# Tuning a minibinder against an ACT domain protein

Target, an ACT domain protein from Haloquadratum walsbyi: MSLAAETRAAARAHPWLVTALRADIINYRAAASFLDLEGDIDSVARALRRFGDSLNKFTTVGESDIPIRMHHGVDIVSDTHDMVQKQGEASVDILLRLNSEFIITADGQLSAIIVDTVPDMTISGFTTAIERVQMEDINIKAAGTLQDMFIVIVPRRKGASALRSVEAALTVIPTS

Starting binder, 63 residues: GRRLRYEFPAPDPRARIVVVIAGGRMTVRIHNPELFTDDERAAARAFLRVAERRFRRELRRRR

Backbone model:
């Protein structure tokens, strides 16, 4: 395998590094040192530069008109028997279901941030939002995306902080 | 124009806050405020601070 091919493969093992290459903000010699490949550092750095030049430019949406909801008080129910019982009670809505796991509106110890996206921004918006929430050291209890929406579940006391983090993320969603 | 929308439904869904930021204005509509508990009012205030921060940023951008 050529040094160029090895360098591309090593860089691709680190998606964050590929993003930085696309954004043209990398110190190539430092990145080459990080990859720790066999070979001359300057040769790896040149290969990284050429790889970065071949990538699509990194761009973001800037601004978007995406609705956000914050549910204060939600719960996770892990048993379909319990879910049937809960649905017999008034004012319970299902926000998300995976198999027998339900996220419902209730006076629980969690909060939900729900974002109504458009189909081509849902995944990018979701990953950007999750990353932003984690940067604030907010424990994510559950999260999911389907079609043109995503949801992030956090501790009840962290709802507003999560909302702020998600709102900030929606201004920098990657487009390419 | 830009139109931003934030919602804060309480566990009792009859109690909710809707914020719309558009055209350099922030509109806040509160439904059934008497149904919020003290805990929910505290969360609602924190929610409104997030919306207000965004509104101030929108006003600066328009200048």
């Amino acid at each position: 395998m050529s040094l160029a091919a090895e360098t591309r493969a090593a860089a691709r093992a680190h998606p964050w590094l590929v993003t930085a290459l696309r954004a043209d903000i990398i110190n190539y010699r430092a990145a080459a040192s990080f990859l720790d490949l066999e070979g001359d550092i300057d040769s790896v750095a040149r290969a990284l530069r050429r790889f970065g030049d071949s990538l699509n430019k990194f761009t973001t949406v800037g601004e978007s008109d995406i609705p956000i909801r914050m549910h204060h008080g939600v719960d996770i129910v892990s048993d379909t028997h319990d879910m049937v019982q809960k649905q017999g009670e008034a004012s319970v809505d299902i926000l998300l279901r995976l198999n027998s796991e339900f996220i419902i509106t209730a006076d629980g110890q969690l909060s939900a941030i729900i974002v109504d996206t458009v189909p081509d921004m849902t995944i990018s918006g979701f990953t950007t939002a999750i990353e932003r929430v984690q940067m604030e050291d907010i424990n994510i209890k559950a999260a999911g995306t389907l079609q043109d929406m995503f949801i992030v579940i956090v501790p009840r006391r962290k709802g507003a902080s999560a909302l702020r983090s998600v709102e900030a993320a929606l201004t920098v969603i990657p487009t390419s | 124009g830009r139109r931003l929308r934030y919602e804060f439904p309480a566990p009792d869904p009859r109690a909710r806050i809707v914020v719309v930021i558009a055209g350099g204005r922030m509109t806040v509509r509160i439904h059934n405020p008497e149904l919020f508990t003290d805990d929910e009012r505290a969360a609602a205030r924190a929610f409104l601070r997030v919306a207000e921060r965004r509104f101030r940023r929108e006003l600066r951008r328009r200048r």

The site centers on a target strand, Ile68 to Gly73, which pairs with the binder's first strand. The binder's helix lies against a target helix bearing Ala160, Leu163, Arg164 and Glu167. Target loops add Glu63, Asp65, Ser91, Asp107 and Arg156 around the edges.

Every structure and outcome here comes from computation, and none from experiment. Each round applies its swaps to the running best. Target residues are always marked as such; all others belong to the binder.

## The first strand and the helix

Q: In round 1, what happens to predicted affinity when R2L + E58Y is introduced?

A: It falls, and no reliable binding arrangement emerges. Arg2, in the opening loop, had a salt bridge to target Glu63 that leucine cannot make. That loss may outweigh removing the helix's Glu58 from beside the same acid.

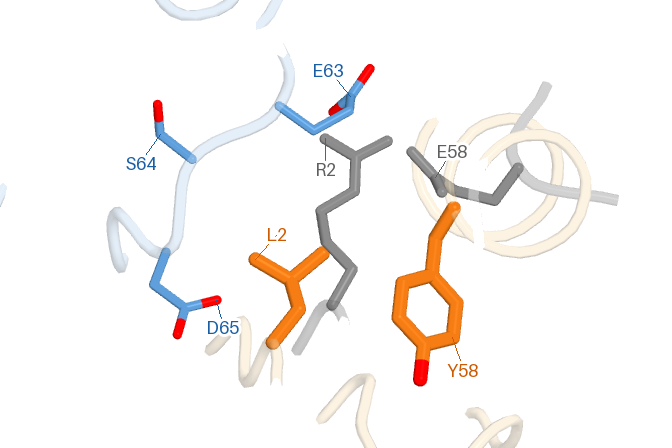
R2L + E58Y near target Glu63, Ser64 and Asp65, with old side chains gray, new ones orange and target residues blue. Only one of the repeated predictions is pictured each time, with dashes for its possible hydrogen bonds; a bond that most other predictions lack is treated as absent in the text.

Q: Does round 2's E7Q + R54Y improve or worsen predicted binding?

A: It worsens it greatly, leaving the binder's placement uncertain. The strand's Glu7 lay against target Arg69, while the helix's Arg54 bridged target Glu63 and Glu167. Both swaps erase a charge that complements its surroundings, so either could be responsible.

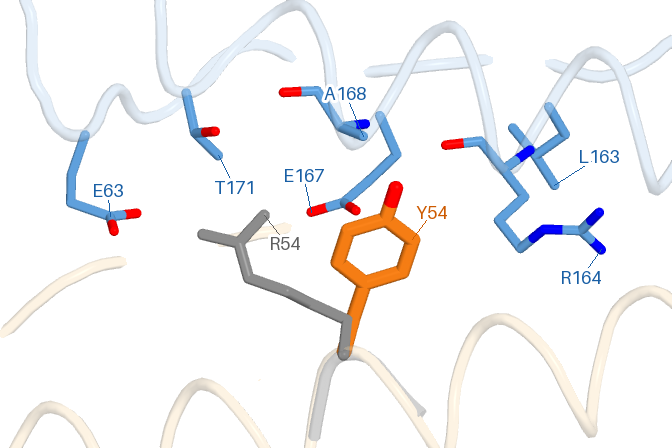
R54Y overlaid on the earlier pose, near target Glu63, Arg164 and Glu167.

Q: How would you classify the computed effect of L4Y + F8I in round 3: enhancing, neutral or detrimental?

A: Strongly detrimental, with no dependable structure. On the strand, Leu4 touched target Asp65, and Phe8 rested on target Met70 and His72. Isoleucine may cover that patch less well than a flat ring, or tyrosine may crowd the loop.

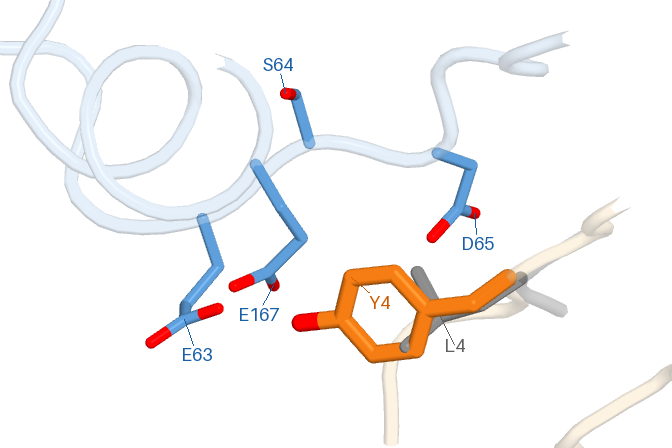
L4Y overlaid on the earlier pose, near target Glu63, Ser64 and Asp65.

Q: With E7Q + D39E in round 4, is the binder predicted to become less sticky?

A: Yes, much less, and it cannot be placed reliably. The helix's Asp39 hydrogen-bonded to target His72 and paired with target Arg156. Glutamate keeps the charge but may overreach. E7Q appears again, though, and could explain both drops.

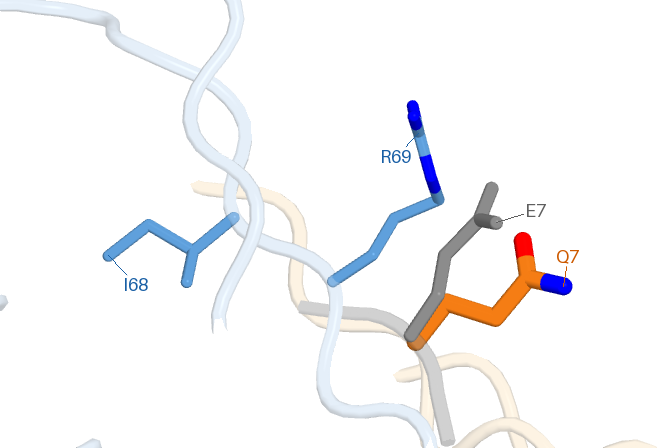
E7Q overlaid on the earlier pose, near target Ile68 and Arg69.

Q: In predicted binding, is round 5's R54N + R57K an improvement or a regression?

A: A large regression, without a trustworthy complex. Both helix arginines formed salt bridges to target Glu167, and Arg54 also reached target Glu63. Asparagine is short and neutral, and lysine offers fewer hydrogen bonds, so this acidic patch probably loses its best partners.

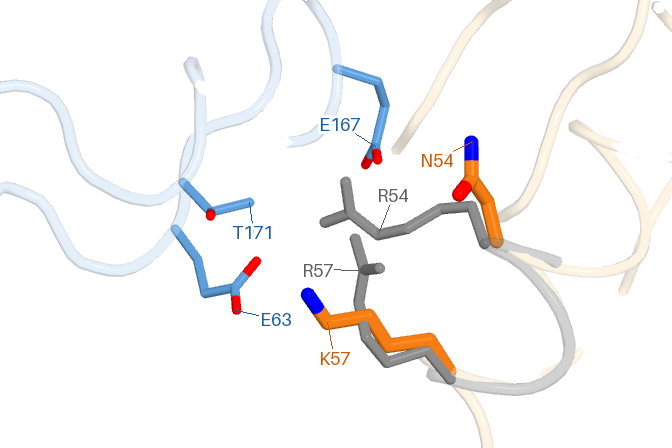
R54N + R57K overlaid on the earlier pose, near target Glu63, Glu167 and Thr171.

## The loop and the rim of the site

Q: What does P11V + R53A do to predicted affinity in round 6?

A: Affinity rises, making this the running best. In the loop, Pro11 touched target Asp107, whereas Val11 meets target Ala106. On the helix, Ala53 removes a positive charge beside target Arg164, and Glu40 no longer sits close to target Asp107. Less repulsion and a nonpolar contact could both contribute.

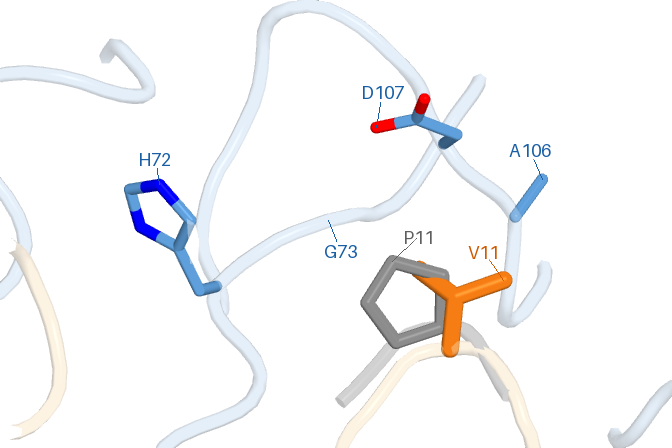
P11V near target His72, Gly73, Ala106 and Asp107.

Q: Is modelled binding better or worse with L4P + A46M in round 7?

A: Far worse, and the binding arrangement is unresolved. Leu4 only grazed target Ser64 and Asp65, as the helix's Ala46 did target Ala160. Proline lacks a backbone NH and can distort a strand, while methionine may be too bulky for the gap.

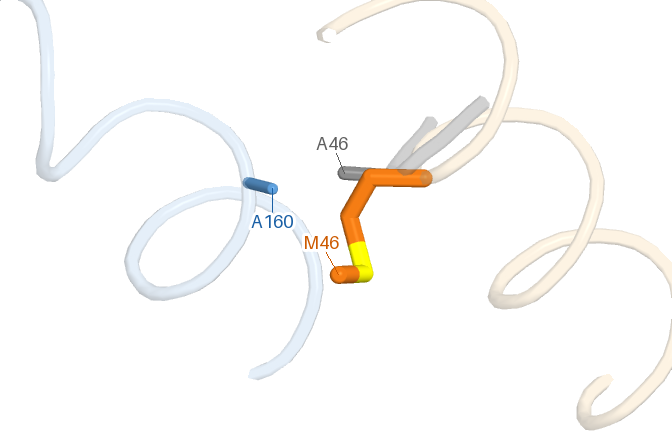
A46M overlaid on the earlier pose, near target Ala160.

Q: Is round 8's E7I + E40T predicted to be enhancing, neutral or detrimental?

A: Detrimental. Ile7 keeps the backbone hydrogen bonds to target Ile68 and Met70 and still lies against target Arg69. Thr40, like Glu40, just brushes target His72. The contacts do not explain the drop, although two negative charges vanish near a basic part of the target.

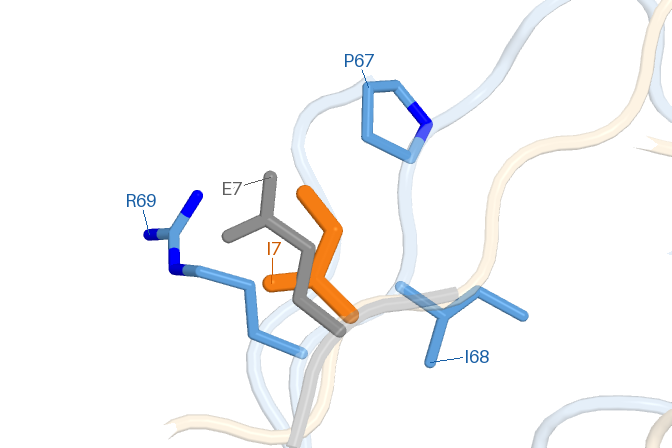
E7I near target Pro67, Ile68 and Arg69.

Q: In round 9, does P13N + D39Y make the modelled binder less sticky?

A: Yes, far less, and no credible pose is found. The loop's Pro13 had only slight contact with target Ser91, but Asp39 held target His72 and Arg156. Tyrosine cannot replace that salt bridge, making it the likelier cause, though a looser loop could matter too.

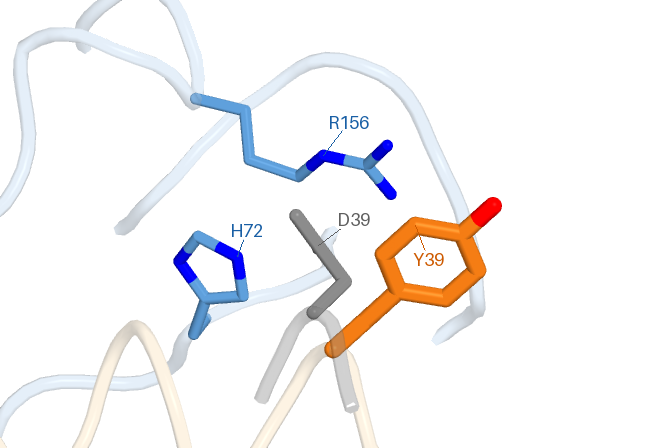
D39Y near target His72 and Arg156.

## The strand's end and the outer surface

Q: Is P9Y + R62L, in round 10, a predicted improvement or regression over the running best?

A: A large improvement, and it becomes the running best. Pro9 touched only target His71. Tyr9 lies against both target Arg69 and His71 and forms backbone hydrogen bonds with target Met70 and His72. Replacing proline frees a backbone NH, which plausibly extends the strand pairing. Position 62, on the helix, has no lasting target contact either way, so Tyr9 is the likelier source.

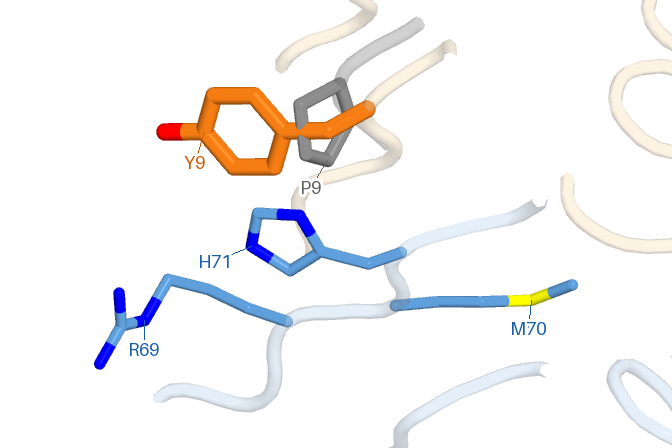
P9Y near target Arg69, Met70 and His71.

Q: How does predicted affinity respond to A22E + E40D in round 11?

A: It rises, and both swaps are carried forward. Position 22, on the second strand, stays clear of the target. Glu40 skimmed target His72 and Arg156, while Asp40 skims only the histidine. Val11 shifts from target Ala106 to His72. These small changes leave the cause unclear.

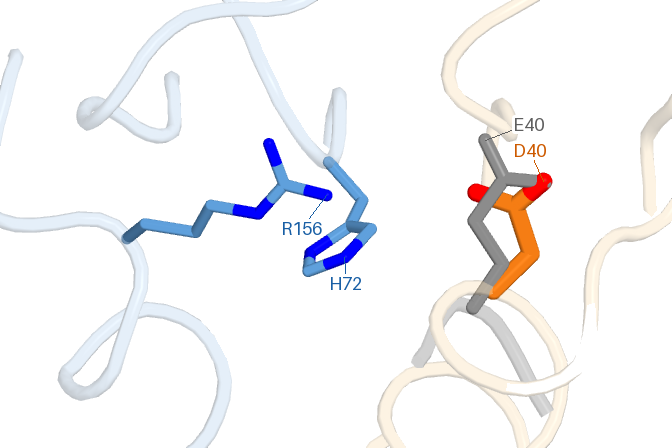
E40D near target His72 and Arg156.

Q: Does R29E + A42V help or hurt predicted binding in round 12?

A: Neither; it looks neutral, so the running best stands. Position 29 on the third strand and position 42 on the helix make no consistent target contact, which may be why even a charge reversal passes unnoticed.

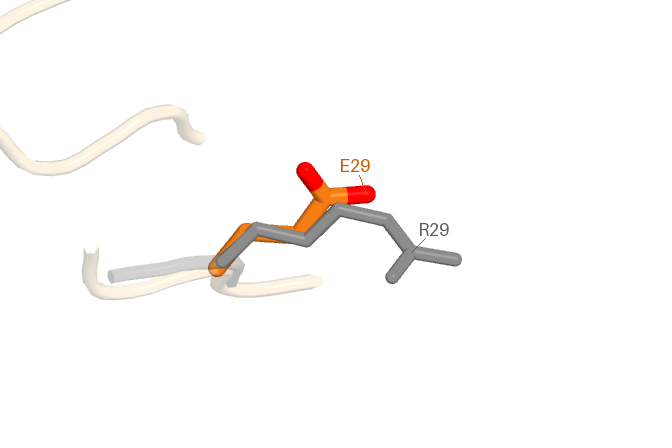
R29E, with no target residue near enough to draw.

Q: For round 13, is the computed effect of A42V + F55Y enhancing, neutral or detrimental?

A: Neutral, and neither swap is kept. Both helix positions stay off the target, so the added methyl groups and hydroxyl apparently have nothing there to engage.

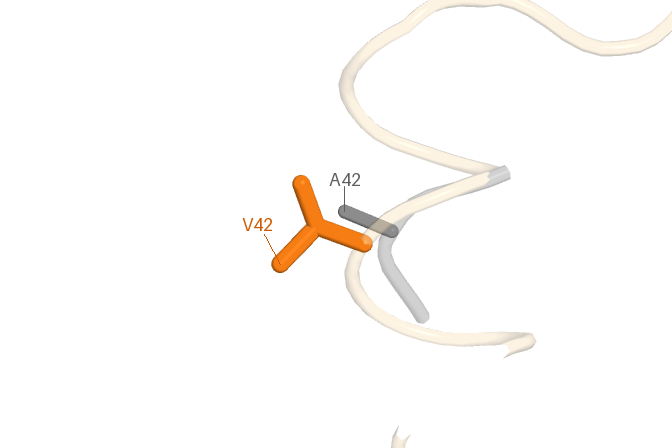
A42V, with no target residue within drawing range.

## Along the paired strands and the helix face

Q: Is the binder expected to lose stickiness with Y9M + D40H in round 14?

A: Yes, a great deal. Met9 retains the backbone bonds and the contact with target His71 but loses target Arg69. His40 trades an acid for a ring that grazes target His72 and Arg156, and Val11 slips off that histidine. Backbone pairing alone seems insufficient to preserve the gain.

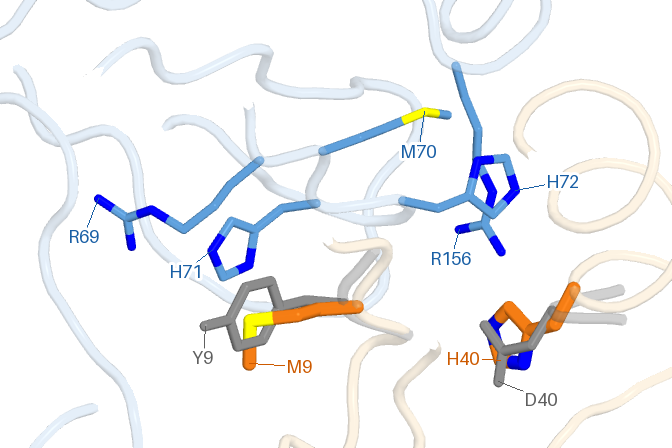
Y9M + D40H near target Arg69, Met70, His71, His72 and Arg156.

Q: Does round 15's R5P + Y9F come out as an improvement or a regression in predicted binding?

A: A regression. Pro5 loses the backbone hydrogen bond from Arg5 to target Ile68, and Tyr6 lets go of target Glu167. Phe9 keeps its ring yet misses target Arg69, hinting that the hydroxyl matters. A new salt bridge from Arg57 to target Glu63 evidently does not compensate.

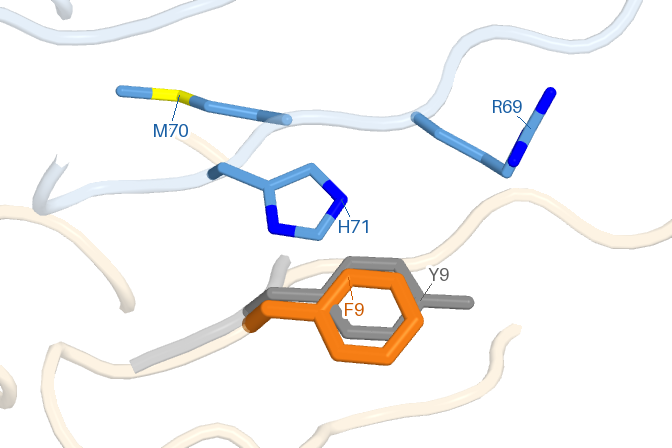
Y9F near target Arg69, Met70 and His71.

Q: What happens to computed affinity with L4M + D12H in round 16?

A: It holds steady, and the running best stays. Leu4 rested on target Asp65, whereas Met4 only brushes target Ser64. In the loop, His12 gives up Asp12's faint contact with target Ser91. These edge contacts seem to count for little.

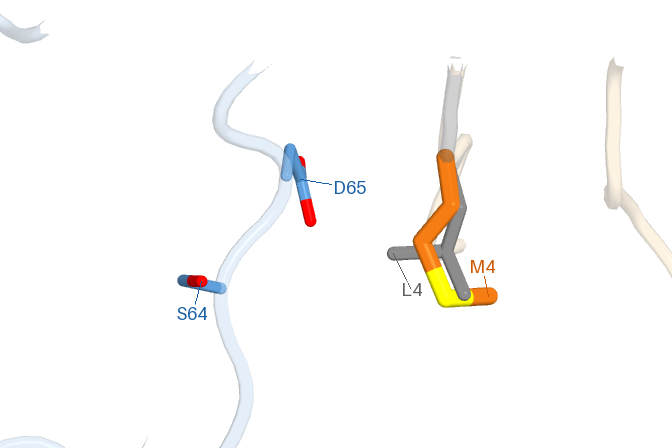
L4M near target Ser64 and Asp65.

Q: Does R2K + F47Y strengthen or weaken predicted binding in round 17?

A: It weakens it. Lys2 leaves target Glu63 for a salt bridge with target Asp65. Phe47 sat on target Leu163; Tyr47 keeps that contact, adds target Met70 and hydrogen-bonds to the backbone of target Ile68. Meanwhile Arg5 loses its bond to that same backbone, and Tyr6 its hydrogen bond to target Glu167. The new hydroxyl may compete with strand pairing.

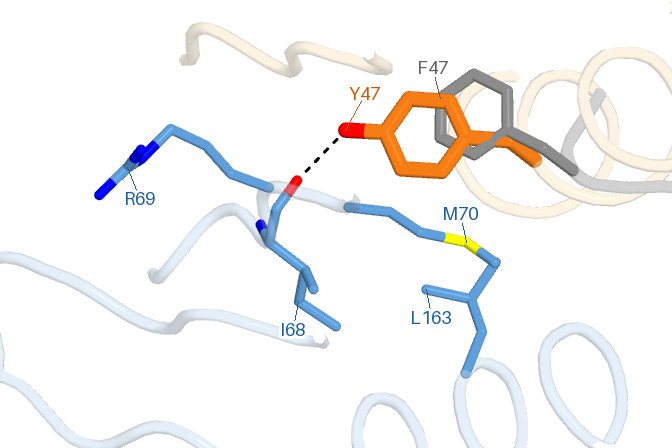
F47Y near target Ile68, Arg69, Met70 and Leu163.

Q: Would you class R5M + F47Q, in round 18, as enhancing, neutral or detrimental to predicted affinity?

A: Detrimental. Met5 preserves the backbone bond to target Ile68. Gln47 touches target Met70 and Leu163, but puts a polar amide against a greasy patch. Phe8 moves from target Met70 and His72 to Leu163, suggesting that the core repacks less favorably.

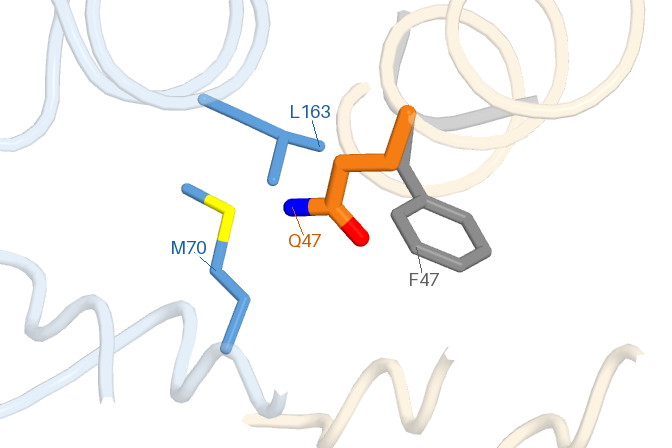
F47Q near target Met70 and Leu163.

Q: Does Y9A + D39A leave the binder less sticky in round 19's prediction?

A: Yes, far less. Ala9 keeps the backbone bonds but cannot reach target Arg69. Ala39 gives up both the hydrogen bond to target His72 and the salt bridge to target Arg156. Asp40 picks up a bond to that histidine, apparently too little to offset these losses.

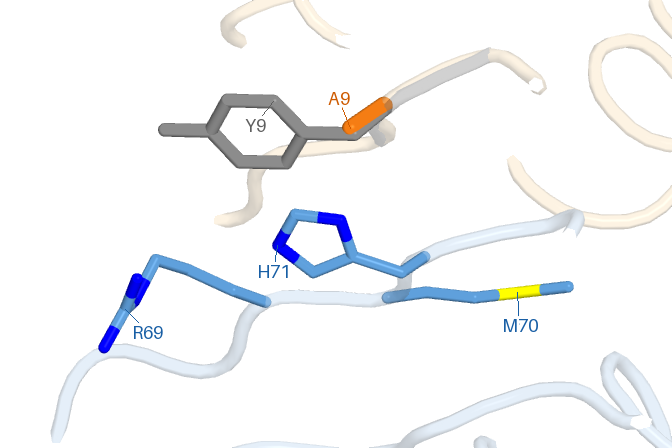
Y9A near target Arg69, Met70 and His71.

## The interface as a whole

The best design comes from round 11 and carries P9Y + P11V + A22E + E40D + R53A + R62L. Its modelled interface is confident, and its predicted binding is far better than the starting binder's.

Final sequence: GRRLRYEFYAVDPRARIVVVIEGGRMTVRIHNPELFTDDDRAAARAFLRVAEARFRRELRRLR

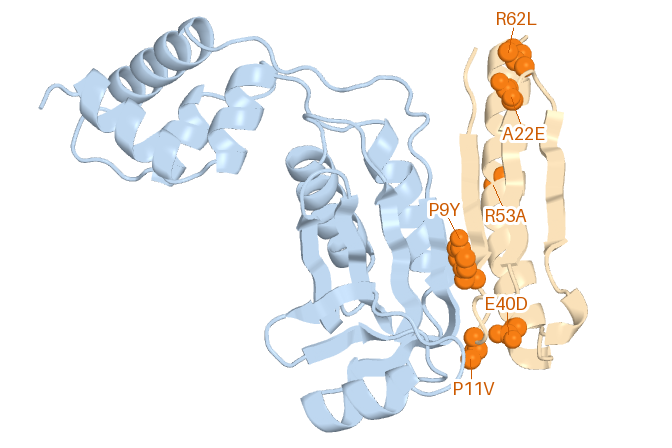
The final complex, with the target pale blue, the binder pale orange and side chains that differ from the start as orange spheres.

Because swaps come in pairs, preferences at single positions are inferences. The predictions favor an unbroken strand from position 5 to 9, paired with target Ile68 through His72. Along it they favor Tyr6 against target Glu167, an acid at 7 beside target Arg69, an aromatic ring at 8, and tyrosine at 9 spanning target Arg69 and His71. A small nonpolar Val11 suits the loop that follows.

On the helix, they favor Asp39 for target His72 and Arg156, a short acid at 40, and nonpolar Phe47 and Val50 on target Leu163. Arg54 and Arg57 complement target Glu167, with Arg54 and the loop's Arg2 also meeting target Glu63. The predictions argue against proline in the pairing strand, polar groups at 47, a positive charge at 53 beside target Arg164, and giving up the helix's salt bridges.